Side-chain chemistry at the interface between a minibinder and an acyl-CoA-binding protein homolog

A surface that mixes hydrophobic and aromatic side chains with lysines poses a chemical problem: a binder must cover the nonpolar parts without stranding charged groups away from water. The site studied here, on a protein similar to an acyl-CoA-binding protein homolog (P31824), was of this kind. Nothing was tested at the bench, and all structures and effects on binding were model predictions.

Target sequence: MPSEGSAEFQAAAAKIQQLQKMPDTETLKEIYALFKQVTVGDVTPADKPGFTDFQGKAKYAAREKIKGMSAEEAEQKYIAIVDRLVAEIGLKA

Starting sequence of the 91-residue minibinder: HVELTEEELRIIRNLIRRLKRFVRRHGNDERRLRRIVRRFLRRIARRRGITDVSEEKLEESIDLILFFFDPDTPDRIAFIYFQLIVRNLLQ

Computed backbone of the complex, before any changes:
């Protein structure tokens, strides 16, 4: 069963849908990788995409960069990025 | 700011289920997945009366939808990201 993470992690994830505007795509990809690290753990060879699956290649690459990161560290980095986005972008009124 | 309607939220939930069923049956065929997502996003835009969504903005939204979609991601989590992406498309 996928982990849901801590209450703080879940609260941070919920703020994403409340952001006033879209963050840049590289930040969103980093958030994806950290989210998967918290909820699923390390990327594995079974996650390798097919040759022509370009979105799968991007997802795999993002997760590979943080392979080995603990769930605790991944949560802290995720929360810090979301806090930064809230400070920079703002939440919906 | 754009607030999503109950109908739009229902369409997003349906998209998540449709994508999961598709991947389960046919694998990660990106070309066909993009076609499915494009149809759903255009449906949402049309229902809102928006007829002039740029192709560039639409393709970026499809890219992000497929990037955050994962067959093993809980529907609740995909729903969070899909809402952000759709709101951005409709603005």

The binder met the site mainly through helices 3 and 4 and the loop joining them. Each step mutated the baseline, the best design so far, and its mutations were carried forward only if the prediction improved.

Step 1 introduced F67Q/F69L. In helix 3, F67 had packed against target K29, Y32, A58 and K59, while the backbone of loop residue F69 hydrogen-bonded to K59. The pair was predicted to be neutral. Q67 still lay against both lysines and L69 kept the hydrogen bond, suggesting that neither ring was indispensable.

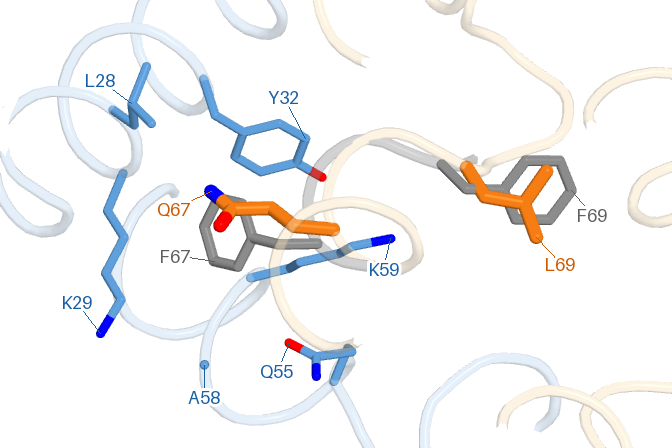
F67Q/F69L beside target K29, Y32 and K59, with old side chains gray, new ones orange and target residues blue. Here and below, any dashes link polar atoms that lie close in one sampled model; the text follows the consensus of the predictions, so the two can differ.

Step 2, E3R, reversed the charge of a loop residue that formed a salt bridge with target K92. Predicted binding scarcely changed. R3 found no stable partner, and the bridge from binder D72 to target K36 also disappeared, so both ion pairs probably contributed little.

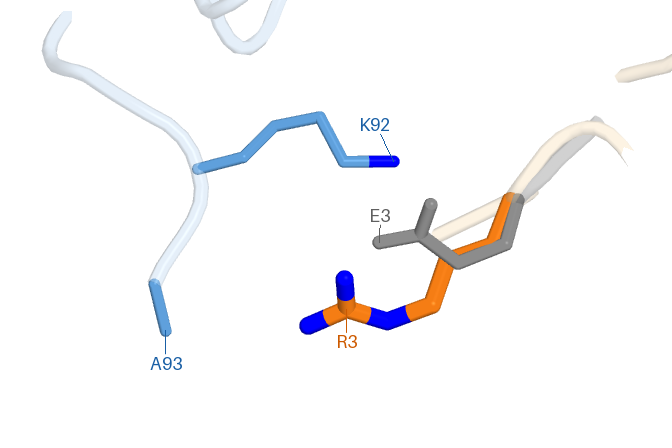
E3R near target K92 and A93.

In step 3, F67A/R76W replaced the ring lying on target Y32 and its neighbours, together with a helix 4 arginine paired with target E4. The variant was a poorer predicted binder. A67 only grazed the target, while W76 rested on target Q10 and A13. Since glutamine had been tolerated at 67, alanine may have been too short, although the tryptophan could also have been responsible.

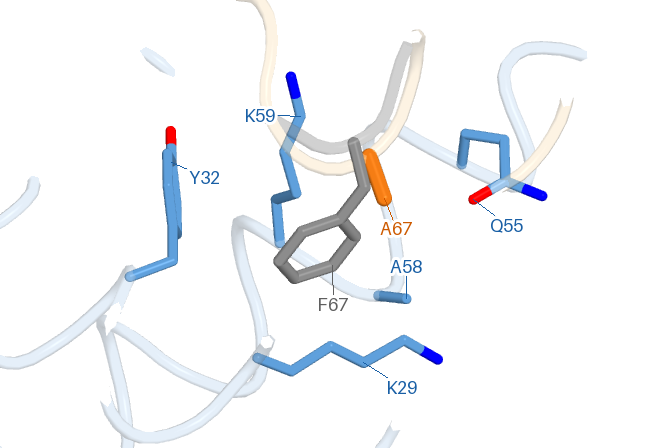
F67A with target K29, Y32, Q55, A58 and K59.

Step 4 made N88K in helix 4, where the asparagine lay against target M22. The prediction stayed about level. K88 retained that contact, plausibly through its methylene groups, while other contacts were gained and lost without net benefit.

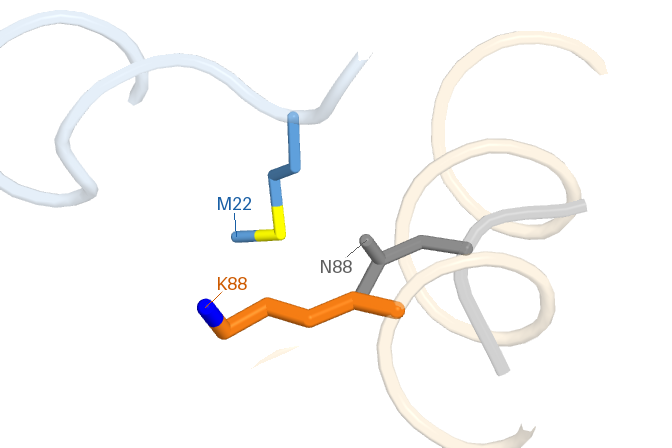
N88K beside target M22.

Step 5, R76E, placed an acid where the arginine had bridged to target E4. It was predicted to improve binding and became the baseline. E76 had no steady partner; elsewhere, binder L66 settled against target Q55 and binder R87 bonded to the target's Q20 backbone, while several polar contacts lapsed. The contacts offered no clear explanation, though less positive charge here may have suited a lysine-rich site.

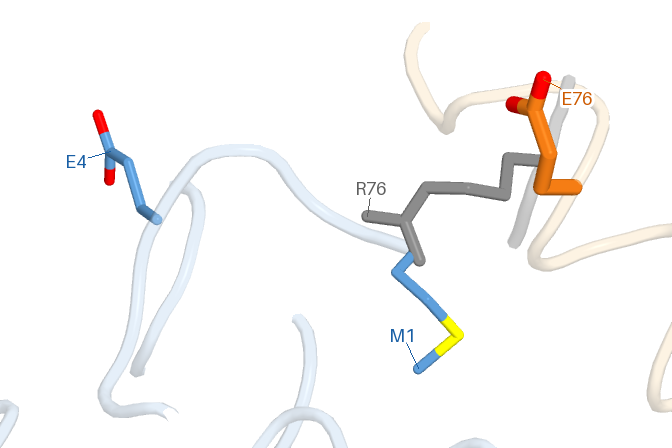
R76E near target M1 and E4.

Step 6 combined two loop mutations, E3G/D72L. E3 paired with target K92, whereas D72 by then had no steady contact. This design came out behind in the prediction. Neither new residue engaged the target, and because losing the K92 bridge had been harmless in step 2, the contacts did not account for the decline.

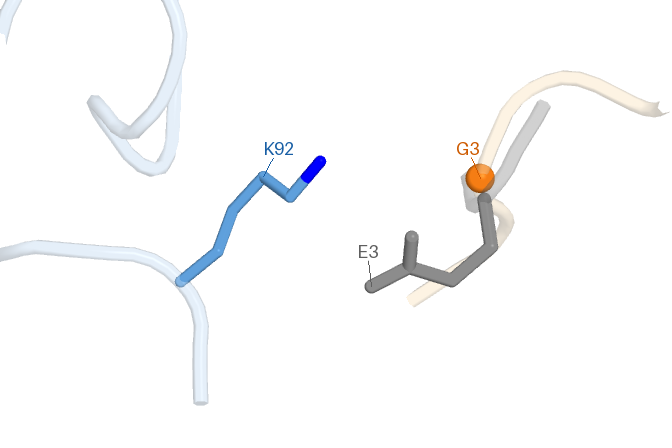
E3G near target K92.

Step 7 tested N28I/T73M, also in loops. N28 hydrogen-bonded to target D53, and T73 just reached target F35 and K36. The pair was predicted to stabilize the complex and was carried forward. I28 packed against D53, M73 spread across target Y32, F35 and K36, and binder F67 gained a backbone hydrogen bond to target K59. A long, flexible methionine plausibly covered aromatic surface beyond threonine's reach, but the two contributions were not separated.

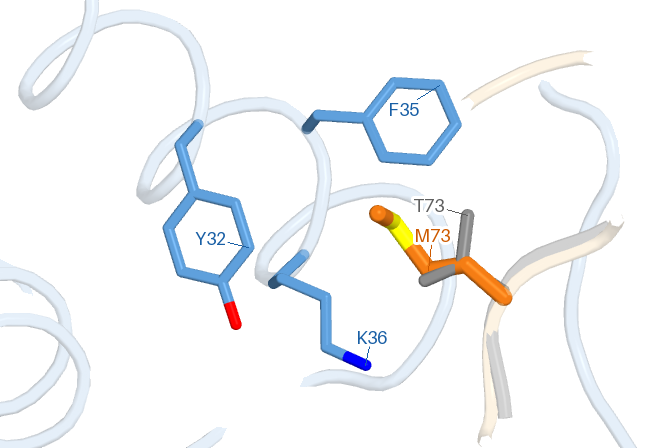
T73M with target Y32, F35 and K36.

Step 8, A45L, enlarged a helix 2 residue that had no regular contact with the target. It was predicted to be neutral. The leucine also stayed clear, so its added bulk presumably buried no target surface.

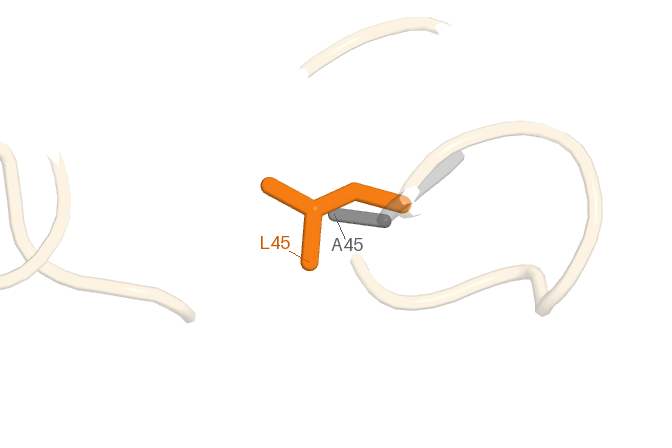
A45L, with no target residue close enough to draw.

Step 9 reversed a charge in helix 1 with R24E, away from the interface. The design finished level with the baseline in the prediction. E24 likewise had no partner, suggesting that extra negative charge was not useful everywhere.

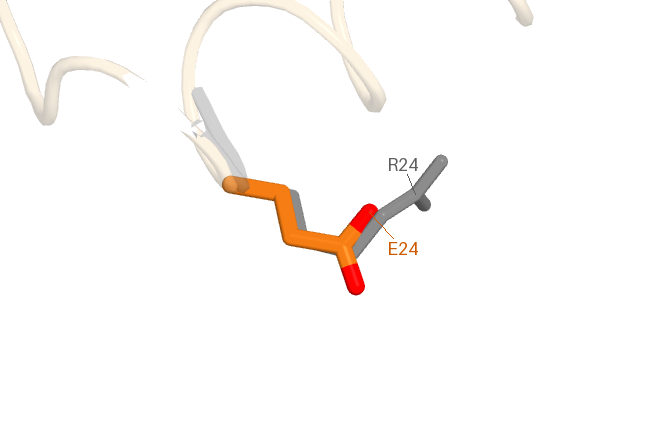
R24E, with no target residue in range.

In step 10, H1S/N88Y altered the terminal histidine, then resting on target Q20, and the asparagine on target M22. Predicted binding was essentially unchanged. S1 only brushed target K92, and Y88 kept the M22 contact. Having accepted both lysine and tyrosine, position 88 appeared undemanding.

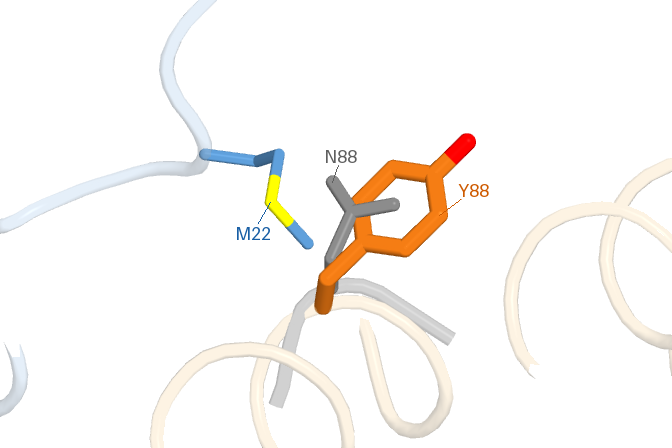
N88Y beside target M22.

Step 11 made R42E at a helix 2 position with no lasting target contact. The mutation was neither beneficial nor deleterious in the prediction. E42 remained unpaired, probably too remote for its charge to matter.

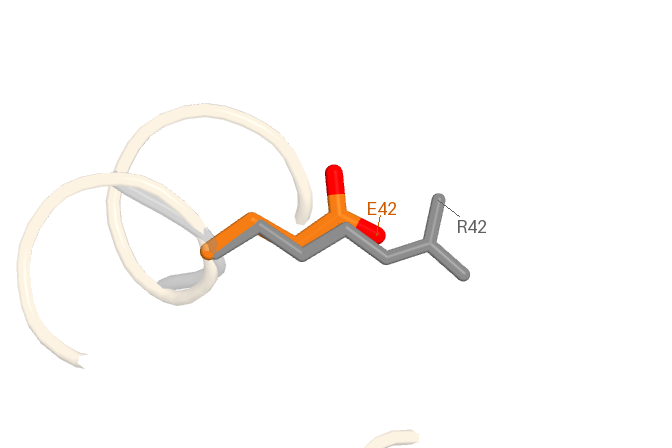
R42E, with no target residue near enough to show.

Step 12 introduced L66E/F68Y/M73L/N88A. L66 had packed on target Q55, F68 on L28 and Y32, M73 on Y32, F35 and K36, and N88 on M22. The result was a much poorer predicted binder. E66 sat close to the like charge of target D53, Y68 added a hydrogen bond to the target's L28 backbone, L73 missed Y32, and A88 still touched M22. Binder Y81 also lost target I31. Repulsion and disturbed nonpolar packing were plausible causes, but no single mutation could be blamed.

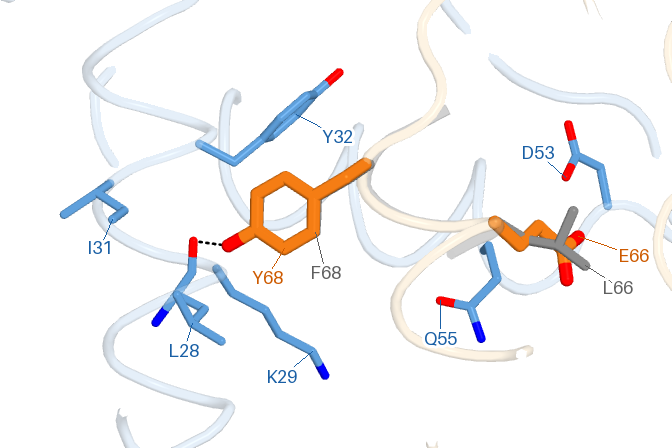
F68Y and L66E with target L28, Y32, D53 and Q55.

Step 13 applied E60T/F67L/L84F/I85T. In helix 3, E60 grazed target T25 and F67 covered target K29, Y32, A58 and K59; in helix 4, L84 packed on target M22, which I85 only skimmed. The set was predicted to impair binding severely. T60 lost contact, L67 kept only the lysines, and T85 still skimmed M22. F84 reached target Q17, L19, K21, M22 and P23, yet binder I80 and Y81 lost target I16 and I31, respectively. The larger ring may have displaced helix 4, though its effect was not isolated.

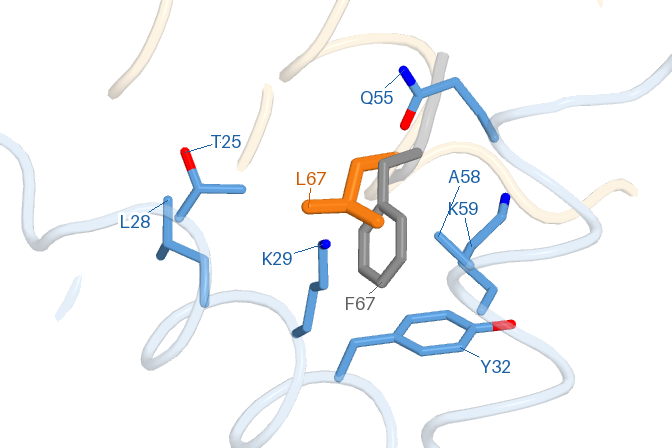
F67L with target K29, Y32, A58 and K59.

Step 14 comprised D63N/M73E/I77L/Y81W. D63 lay on target Q55, M73 on Y32, F35 and K36, and I77 on F35, while Y81 packed on target I16 and I31 and hydrogen-bonded to Y78. The combination was predicted to be deleterious. N63 drew back from Q55 and L77 retained F35. E73 exchanged its packing for a salt bridge with K36, and W81 gained target L28 but lost the bond to Y78. Either exchange could have been costly.

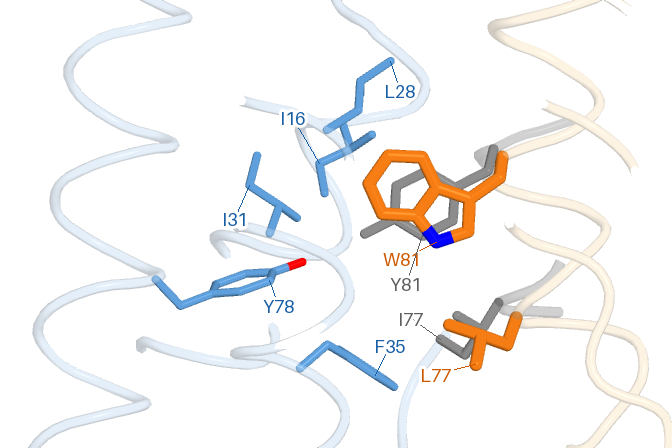
Y81W and I77L with target I16, L28, I31, F35 and Y78.

Step 15, L66E/Y81R, put charges in place of the leucine on target Q55 and the tyrosine between target I16 and I31. It came out far behind in the prediction. No reliable binding arrangement emerged, so new contacts could not be assigned. Burying arginine among isoleucines would be expected to cost much, but L66E had also featured in the large decline of step 12, and either might have contributed.

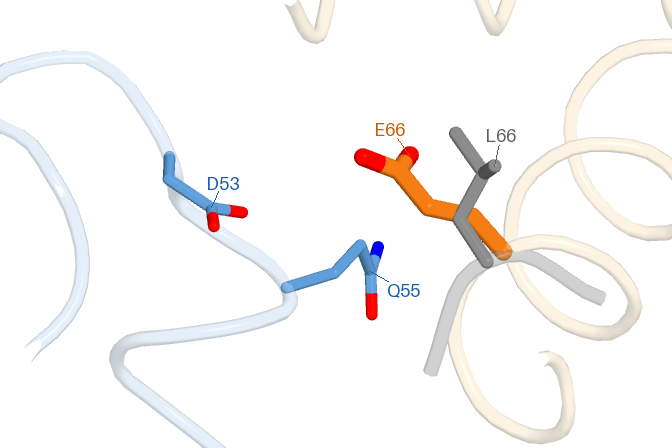
L66E near target D53 and Q55.

Step 16 examined D63N alone, at the helix 3 position touching target Q55. It left predicted binding about the same. The similarly sized amide kept the contact, implying that the charge was dispensable and that the decline in step 14 probably involved the other mutations.

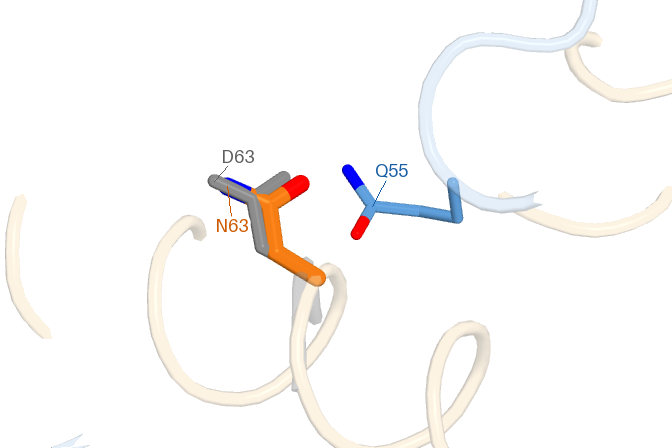
D63N beside target Q55.

Step 17 shortened two side chains with F68G/I80V. F68 had packed against target L28 and Y32, and I80 against target I16 and Q17. These mutations were predicted to destabilize the complex strongly. G68 merely approached target K59, V80 kept only Q17, and binder Y81 lost target I31. Removing a whole ring probably left a cavity, and glycine may have loosened helix 3, although the valine's share remained unknown.

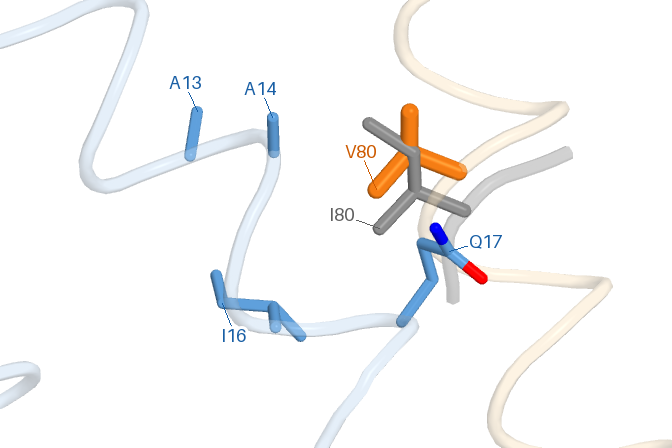
I80V with target A13, A14, I16 and Q17.

Step 18, D63H, set an imidazole in place of the aspartate on target Q55. It was predicted to impair binding. H63 hydrogen-bonded to target K29 and Q55, while binder R87 lost its bond to the target's Q20 backbone. As asparagine had been tolerated, the ring's bulk seemed a likelier cause than the lost charge.

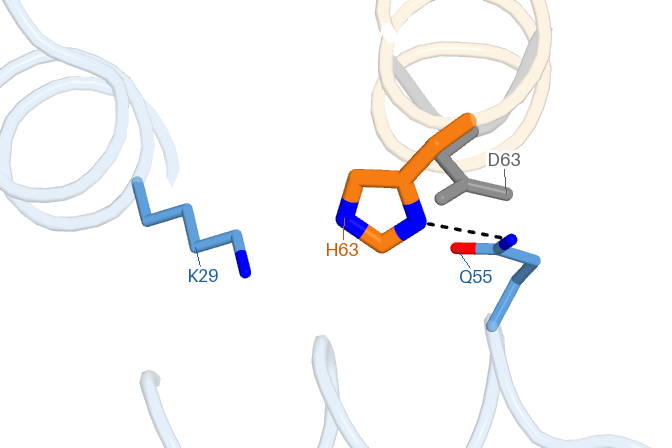
D63H with target K29 and Q55.

Step 19 brought together H1S/L41A/F69Y/Q91E. H1 rested on target Q20, which Q91 just reached; L41 in helix 2 made no steady contact; and the F69 backbone bonded to target K59. The variant was a better predicted binder and became the baseline. S1 and E91 only brushed Q20, A41 stayed clear, and Y69 kept the backbone bond. Binder E30 no longer lay close to target D53, which may have eased repulsion, but the gain could not be traced to one mutation.

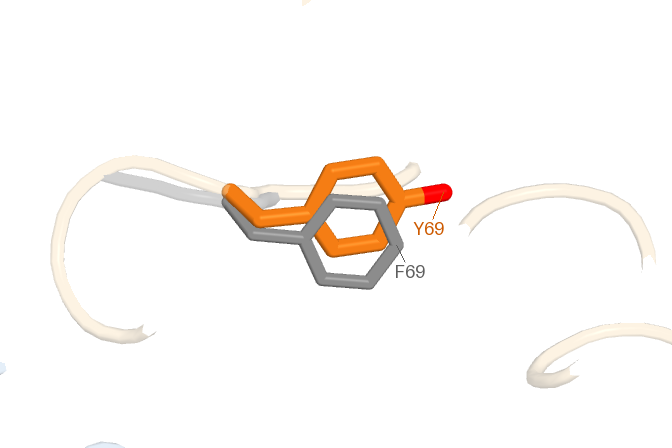
F69Y, with no target residue close enough to draw.

This design was the best overall. It carried H1S/N28I/L41A/F69Y/T73M/R76E/Q91E from steps 5, 7 and 19, came out far ahead of the starting design in the prediction, and had a confidently modelled interface.

Final sequence: SVELTEEELRIIRNLIRRLKRFVRRHGIDERRLRRIVRRFARRIARRRGITDVSEEKLEESIDLILFFYDPDMPDEIAFIYFQLIVRNLLE

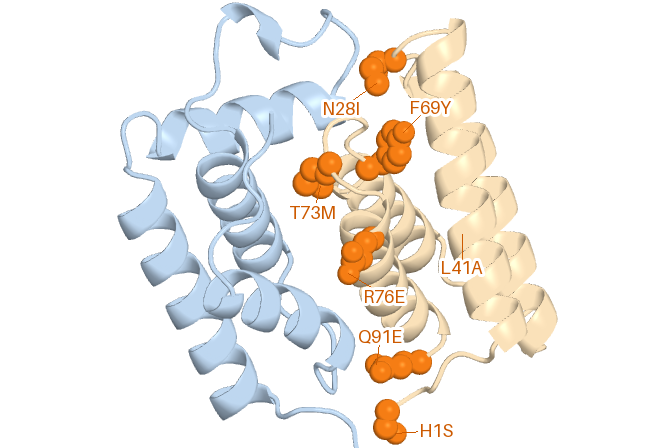
The final complex, with the target pale blue, the binder pale orange and side chains differing from the start as orange spheres.

Taken together, the predictions favored close nonpolar packing from binder helices 3 and 4 and their connecting loop: F68 on target L28 and Y32, M73 across Y32, F35 and K36, I77 on F35, I80 on I16 and Q17, Y81 on I16 and I31, and L84 on M22. Most of these preferences were inferred from combined mutations. Around this core, binder D70 bonded to target Y32 and K36, binder Q83 to target Q17, and binder R87 to the backbone of target Q17, L19 and Q20.

The predictions also favored glutamate over arginine at binder position 76, a compact aspartate or asparagine at 63, and a side chain at 67 long enough to lie against target K29 and K59. Positions 69 and 88 accepted varied residues, and single mutations at remote positions 24, 42 and 45 made no clear difference. Features to avoid, on this computed evidence, were histidine at 63 and, less certainly, an acid at 66 near target D53, charge at 73 or 81, extra bulk at 84, and truncation at 67, 68 or 80.